The target is cyclin pch1 from Harpellales, possibly a single domain of it: MSCEQWIFCKDDLFNTPSIIDGSTFDQEWEQRYKGINFIHKVIRQLKLPQVVATTASVYFNRFYMRKSLTEFHPYDIAGTVLFLSSKVEEKAVGLTGISHACAQVGAQASLPLDDKSVLTWKNLILKNEPLVMEMNCFDLVPIHPYENIMATLSNLKRNF

The starting design is an 87-residue minibinder: MTMYLKFIKENKMSKEEERRFFEAAAYALLILYENGFDVDSLTEEDFKERLSKRAPEATEKEIKALYKILTNPKEYYFLMFLIMMMN

Folding the sequences together gives this model.
């Protein structure tokens, strides 16, 4: 059942692929935070609504429950999930727009649209997109905080 | 170790206390959501008043801990992950 595959227990936090690969808990969560912070920086630059960041963050976190930060750099996946989230939220900017923003955030500088790093980002997002979709089990729907927080509260009231 | 997990460990919370604290944490995130995710405009006094209404069993110590978590971006991210991805 697709919704059950996203239910994690506390012990799963200490047995992620990154920890199995030798990262400490603190190292993993520092790297995850860097990726999430990257998403927010790109969102601000593109003036995209917060819901795009929220959905991208869930796709990002799902990915790293199945893949290791030692194999997939958090910025690479951050840019890829942001591209996916923009399409899912019907706020598409286009691959060039996302790639240009990612390049500028990564460089901490303004760059022309034809900068070499923009092409690098385009290729990287296109390469990783199918894997990110697969690791999210193609369950690519908008994920909004209000409904998910309310669902969590409802489950707690059931006294499982 | 995150602030959330450290607080649970240091206070030797029972399973029921952990569940109640997790519920209070979910309400804390709702309050921030209703505030437009603007933690800078959310005073501790306003937060305490609003959280006490929704989670009346939350202790003063728990309310203070949750406010500190919400005002620390890395800790806020971890809490959001817990609430949205763990049940």
């Amino acid at each position: 059942m697709s919704c059950e595959q996203w239910i994690f227990c506390k012990d799963d936090l200490f047995n992620t692929p990154s920890i199995i690969d030798g990262s400490t808990f603190d190292q993993e969560w520092e790297q995850r935070y860097k990726g999430i912070n990257f998403i927010h920086k790109v969102i601000r630059q593109l003036k995209l609504p917060q819901v795009v960041a929220t959905t991208a963050s869930v796709y990002f976190n799902r990915f790293y429950m199945r893949k290791s930060l030692t194999e997939f750099h958090p910025y690479d996946i951050a840019g890829t999930v942001l591209f996916l989230s923009s399409k899912v939220e019907e706020k598409a900017v286009g691959l060039t727009g996302i790639s240009h923003a990612c390049a500028q955030v990564g460089a901490q500088a303004s760059l022309p649209l034809d900068d070499k790093s923009v092409l690098t980002w385009k290729n990287l997002i296109l390469k990783n997109e199918p894997l990110v979709m697969e690791m999210n089990c193609f369950d690519l729907v908008p994920i909004h905080p209000y409904e998910n927080i309310m669902a969590t509260l409802s489950n707690l009231k059931r006294n499982f | 170790m995150t602030m959330y997990l450290k607080f649970i460990k240091e206070n030797k919370m029972s399973k029921e206390e952990e569940r109640r604290f997790f519920e209070a944490a979910a309400y804390a995130l709702l309050i921030l959501y209703e505030n437009g995710f603007d933690v800078d405009s959310l005073t501790e006094e306003d937060f305490k008043e609003r959280l006490s209404k929704r989670a009346p069993e939350a202790t003063e110590k728990e309310i203070k801990a949750l406010y500190k978590i919400l005002t620390n971006p890395k800790e806020y991210y971890f809490l959001m992950f817990l609430i949205m991805m763990m049940n």

The site is largely helical. Binder helix 5 lies across target Leu13, Phe25, Trp29, Tyr33 and Asn61, while binder helix 2 follows the target stretch from Pro145 to Leu156. All structures and effects on binding come from computation, and none has been measured. Each round mutates the binder and compares it with the parent, the best design so far.

What happens when Lys74→Phe and Tyr77→Met are made together in helix 5? The pair is predicted to be damaging. Phe74 lies against target Tyr33, Ile36 and Asn37 but cannot keep lysine's salt bridge to Glu30. Met77 reaches only target Ser57, whereas the tyrosine packed among Trp29, Arg32, Tyr33 and Ile36 and hydrogen-bonded to Asn61. Either loss could be responsible.

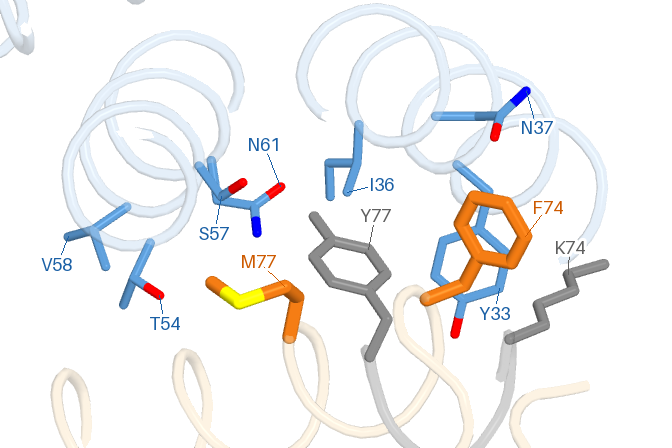
Lys74→Phe and Tyr77→Met near target Tyr33, Ile36 and Asn61, with old side chains gray, new ones orange and target residues blue. In every panel, a dashed line is a polar contact in that particular model; the discussion ignores those that don't recur across predictions.

How does Met84→Tyr, also in helix 5, compare? Predicted binding is essentially unchanged. The ring keeps methionine's contacts with target Pro145 and Asn148 and adds Thr54 and Val58. Meanwhile, binder Tyr77 leaves target Trp29 and Arg32 for His40, which may offset the gain. The parent stays.

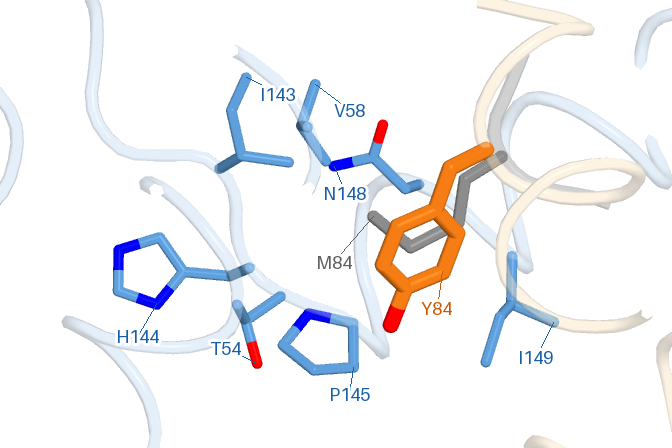
Met84→Tyr among target Thr54, Val58, Pro145 and Asn148.

What does Leu82→Val do in the same helix? It is predicted to boost binding, and this design becomes the parent. Leucine only grazed target Leu13, and valine has no consistent partner. Elsewhere, binder Glu23 gains target Leu153 and binder Pro73 loses target Tyr33. These small shifts do not explain the improvement.

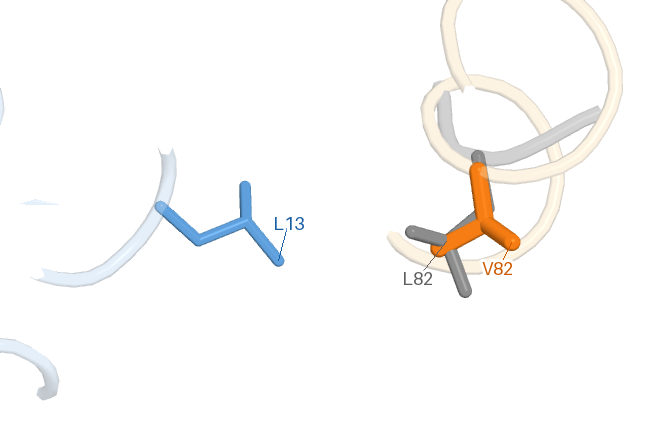
Leu82→Val beside target Leu13.

What follows from Arg19→Gln in helix 2 with Phe78→Ile in helix 5? Predicted binding is sharply reduced. Gln19 retains arginine's contact with target Leu156 and adds Phe160. Phe78 spanned target Leu13, Phe25 and Trp29, but isoleucine touches only Trp29. Underfilling this hydrophobic patch is a plausible cause, though neither mutation is tested alone.

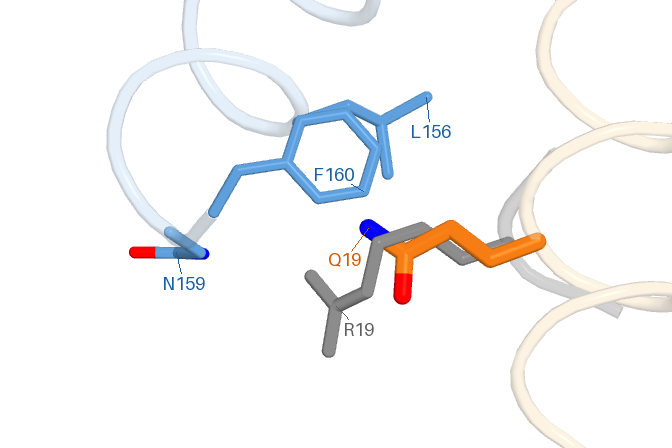
Arg19→Gln near target Leu156, Asn159 and Phe160.

How does the binder fare with Tyr33→Val in helix 2 and Ile83→Arg in helix 5? The combination is predicted to be strongly deleterious. Val33 still meets target Tyr146. Arg83 rests on target Thr152, giving up isoleucine's packing on Ile149 and the hydrogen bond to the Thr152 backbone. A long, charged side chain probably suits this nonpolar spot poorly, but the lost ring at 33 may also matter.

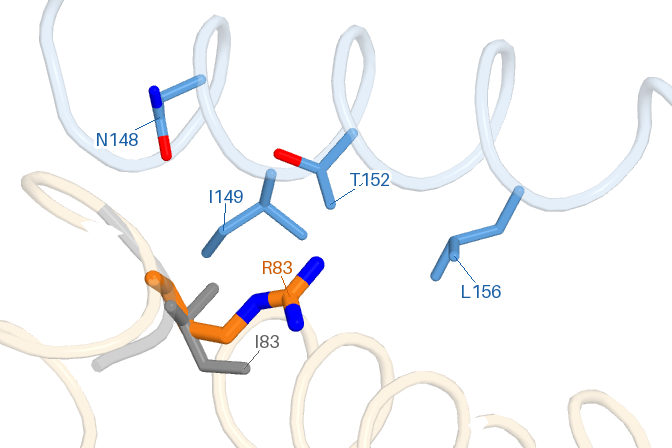
Ile83→Arg near target Ile149 and Thr152.

What is the effect of Thr2→Trp, near the N-terminus, with Leu29→Tyr in helix 2? Together they are predicted to diminish binding. Trp2 keeps target Phe25, adds Trp29 and hydrogen-bonds to Asp26, while Tyr29 stays on target Ile149. However, binder Met1 loses its backbone hydrogen bond to target Asp26, and binder Leu30 and Lys74 lose packing on target Met150 and Glu30, respectively. The larger rings may displace their neighbors.

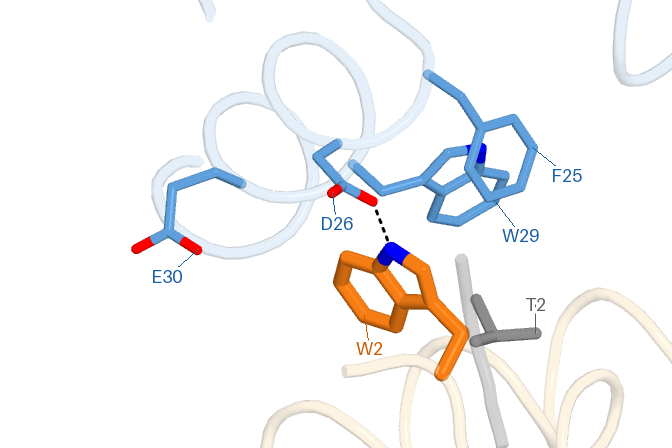
Thr2→Trp near target Phe25, Asp26 and Trp29.

Where does Phe37→Trp, in a binder loop, leave the design? It is predicted to be neutral, so the parent is kept. Phenylalanine has no lasting target contact in this parent, while the larger tryptophan reaches target Gln50 and Pro145. That extra reach apparently adds little.

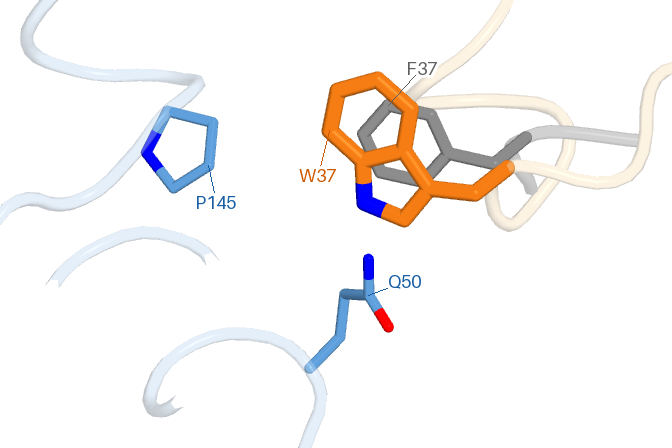
Phe37→Trp beside target Gln50 and Pro145.

What comes of Leu30→Ala in helix 2? It is predicted to be tolerated, without displacing the parent. Leucine covered target Tyr146, Ile149 and Met150, and alanine retains only Tyr146. Binder Glu34 now packs against and hydrogen-bonds to that tyrosine, perhaps compensating.

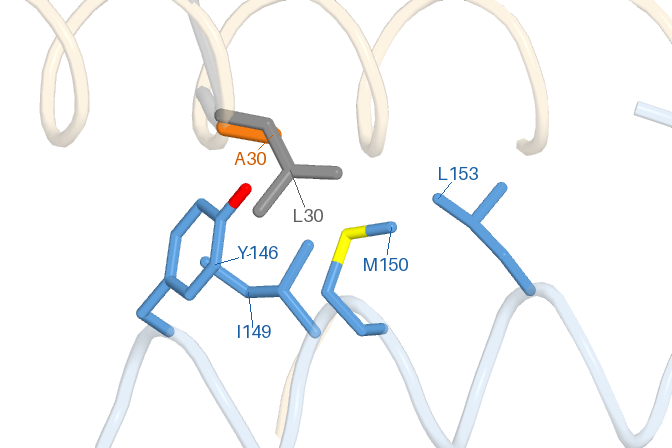
Leu30→Ala facing target Tyr146, Ile149 and Met150.

How do Lys74→Met and Ile83→Phe perform together in helix 5? This design is far inferior by the score. Met74 keeps target Tyr33 but loses Trp29 and the salt bridge to Glu30. Phe83 touches target Ile149 and Thr152, without the hydrogen bond to the latter's backbone. Both uncharged replacements for Lys74 accompany a setback, suggesting that the charge pair matters, although each comes with a second mutation.

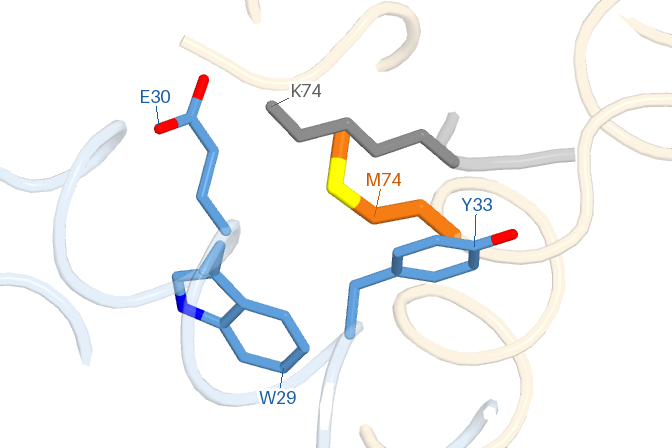
Lys74→Met near target Trp29, Glu30 and Tyr33.

What about Leu5→Phe in helix 1? Predicted binding stays about level, and the parent stands. The side chain trades target Phe25 for Lys10 and Leu13, while binder Phe81 loses target Met65. This looks like an even exchange of nonpolar packing.

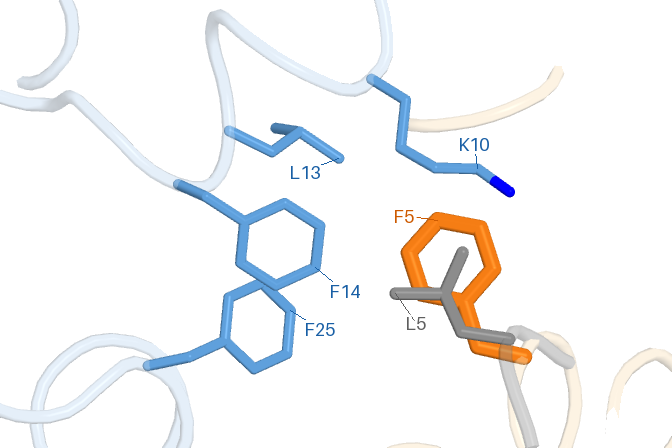
Leu5→Phe among target Lys10, Leu13 and Phe25.

What results from Met85→Glu at the end of helix 5? The mutation is predicted to be deleterious. Glutamate keeps the packing and backbone hydrogen bond with target Phe8 and forms a salt bridge with Arg62, but it loses methionine's packing on Asn61 and Arg62. The new charge pair probably fails to repay that loss and the cost of taking a carboxylate out of water.

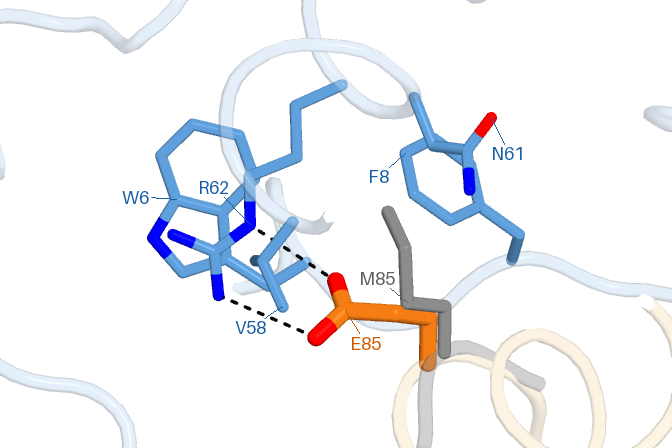
Met85→Glu near target Phe8, Asn61 and Arg62.

How is Phe22→Asn received in helix 2? It is predicted to be tolerated, and the parent remains. Asparagine keeps target Leu156 but lets go of Thr152. Binder Ile83 picks up that threonine, and binder Tyr27 hydrogen-bonds to target Lys157, which may make up for the missing ring.

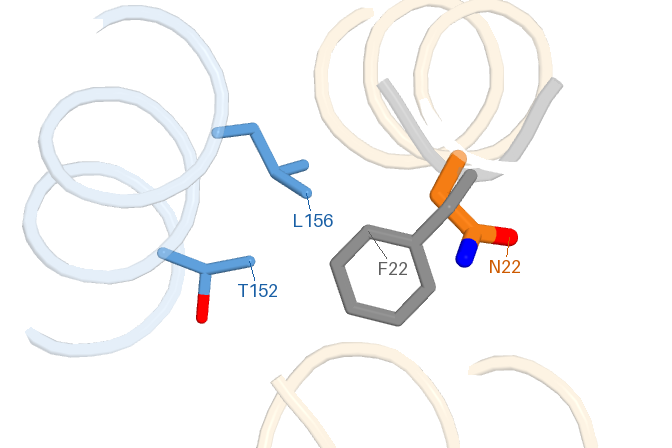
Phe22→Asn beside target Thr152 and Leu156.

One turn along, what does Ala26→Ile do? Predicted binding is reduced. Isoleucine adds target Thr152 to alanine's contact with Leu153. Yet binder Ile83 loses target Ile149, and binder Asn87 loses target Ile7 and its backbone hydrogen bond with Phe8. The branched side chain may be too bulky for the binder to sit as before.

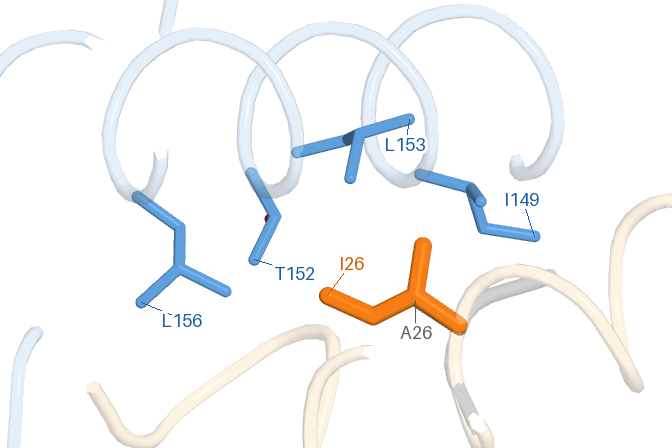
Ala26→Ile near target Ile149, Thr152 and Leu153.

What happens with Glu23→Met in helix 2 and Met80→Glu in helix 5? The pair is predicted to be advantageous and is carried into the new parent. Met23 keeps target Leu153 and Leu156 and adds Lys157, while position 80 has no stable target contact either way. Binder Tyr27 and Glu34 gain hydrogen bonds to target Lys157 and Tyr146, respectively, though binder Ile83 loses its bond to target Thr152. Methionine plausibly suits the leucines better than glutamate does, but the mutations' contributions cannot be separated.

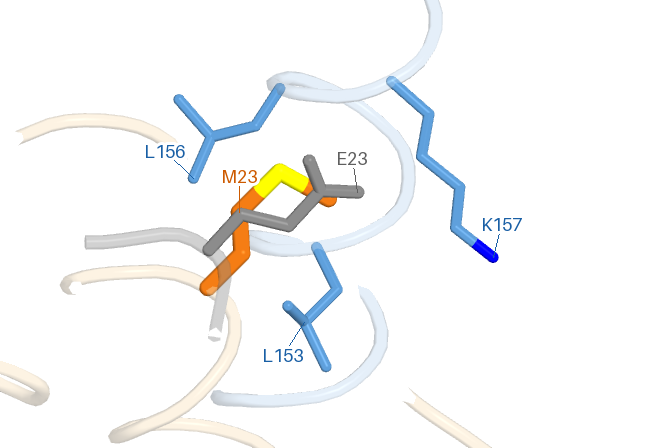
Glu23→Met near target Leu153, Leu156 and Lys157.

On this parent, how do Arg19→Lys and Ala26→Ile fare in helix 2? They are predicted to diminish binding. Arginine hydrogen-bonded to the backbone of target Leu156 and packed on Phe160, whereas lysine holds no regular contact. Ile26 touches target Ile149 as well as Leu153. Its earlier result makes crowding a suspect, and losing arginine may add to the cost.

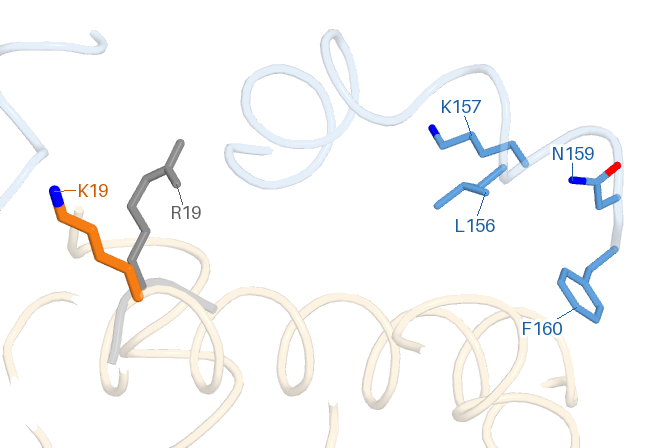
Arg19→Lys near target Leu156, Asn159 and Phe160.

What do Phe37→Trp in the loop and Met84→Phe in helix 5 do together? Predicted binding is improved, and both are kept. Trp37 touches target Gln50, as phenylalanine did. Phe84 extends methionine's contacts with target Thr54 and Pro145 to Val58, Ile143, Asn148 and Ile149, and binder Tyr77 gains a hydrogen bond to target Asn37. Filling this largely nonpolar pocket may help. Still, Trp37 and Tyr84 were each neutral on earlier parents, so neither a ring at 84 nor the tryptophan can claim sole credit.

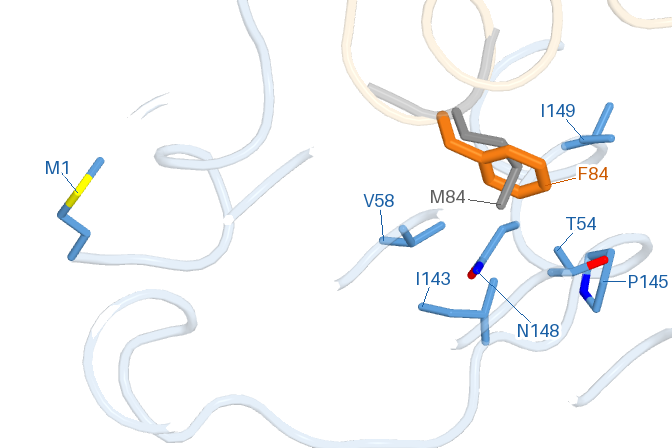
Met84→Phe among target Thr54, Val58, Ile143, Pro145, Asn148 and Ile149.

That design is the best overall, far superior to the start by the score and with a confidently predicted interface. It carries Glu23→Met, Phe37→Trp, Met80→Glu, Leu82→Val and Met84→Phe: MTMYLKFIKENKMSKEEERRFFMAAAYALLILYENGWDVDSLTEEDFKERLSKRAPEATEKEIKALYKILTNPKEYYFLEFVIFMMN

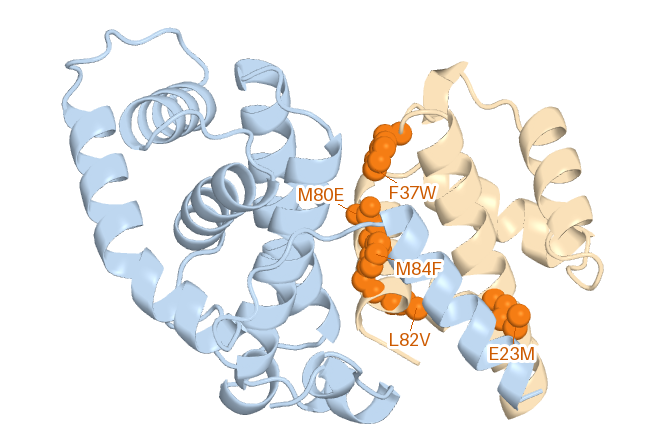
The final complex, with the target pale blue, the binder pale orange and side chains that differ from the start as orange spheres.

For this target, the predictions favor a mostly hydrophobic helix 5. Binder Phe78 and Phe81 cover target Leu13 and Trp29, Tyr77 lies on target Tyr33 and Ile36, Ile83 meets target Ile149, Phe84 fills the pocket by target Val58 and Pro145, and Met85 lies against target Phe8 and Arg62. In helix 2, they favor a small residue at 26 and nonpolar Met23 facing target Leu153. The polar contacts to preserve are binder Lys74 with target Glu30 and binder Arg19 with the target backbone at Leu156. Much of this evidence comes from paired mutations, and Phe81 is never varied.

Binder positions 5, 22, 30 and 37 appear more forgiving. The predictions argue against isoleucine at 26 and glutamate at 85 and, less certainly, against removing the charge at 74, losing the rings at 77 or 78, or enlarging Ile83.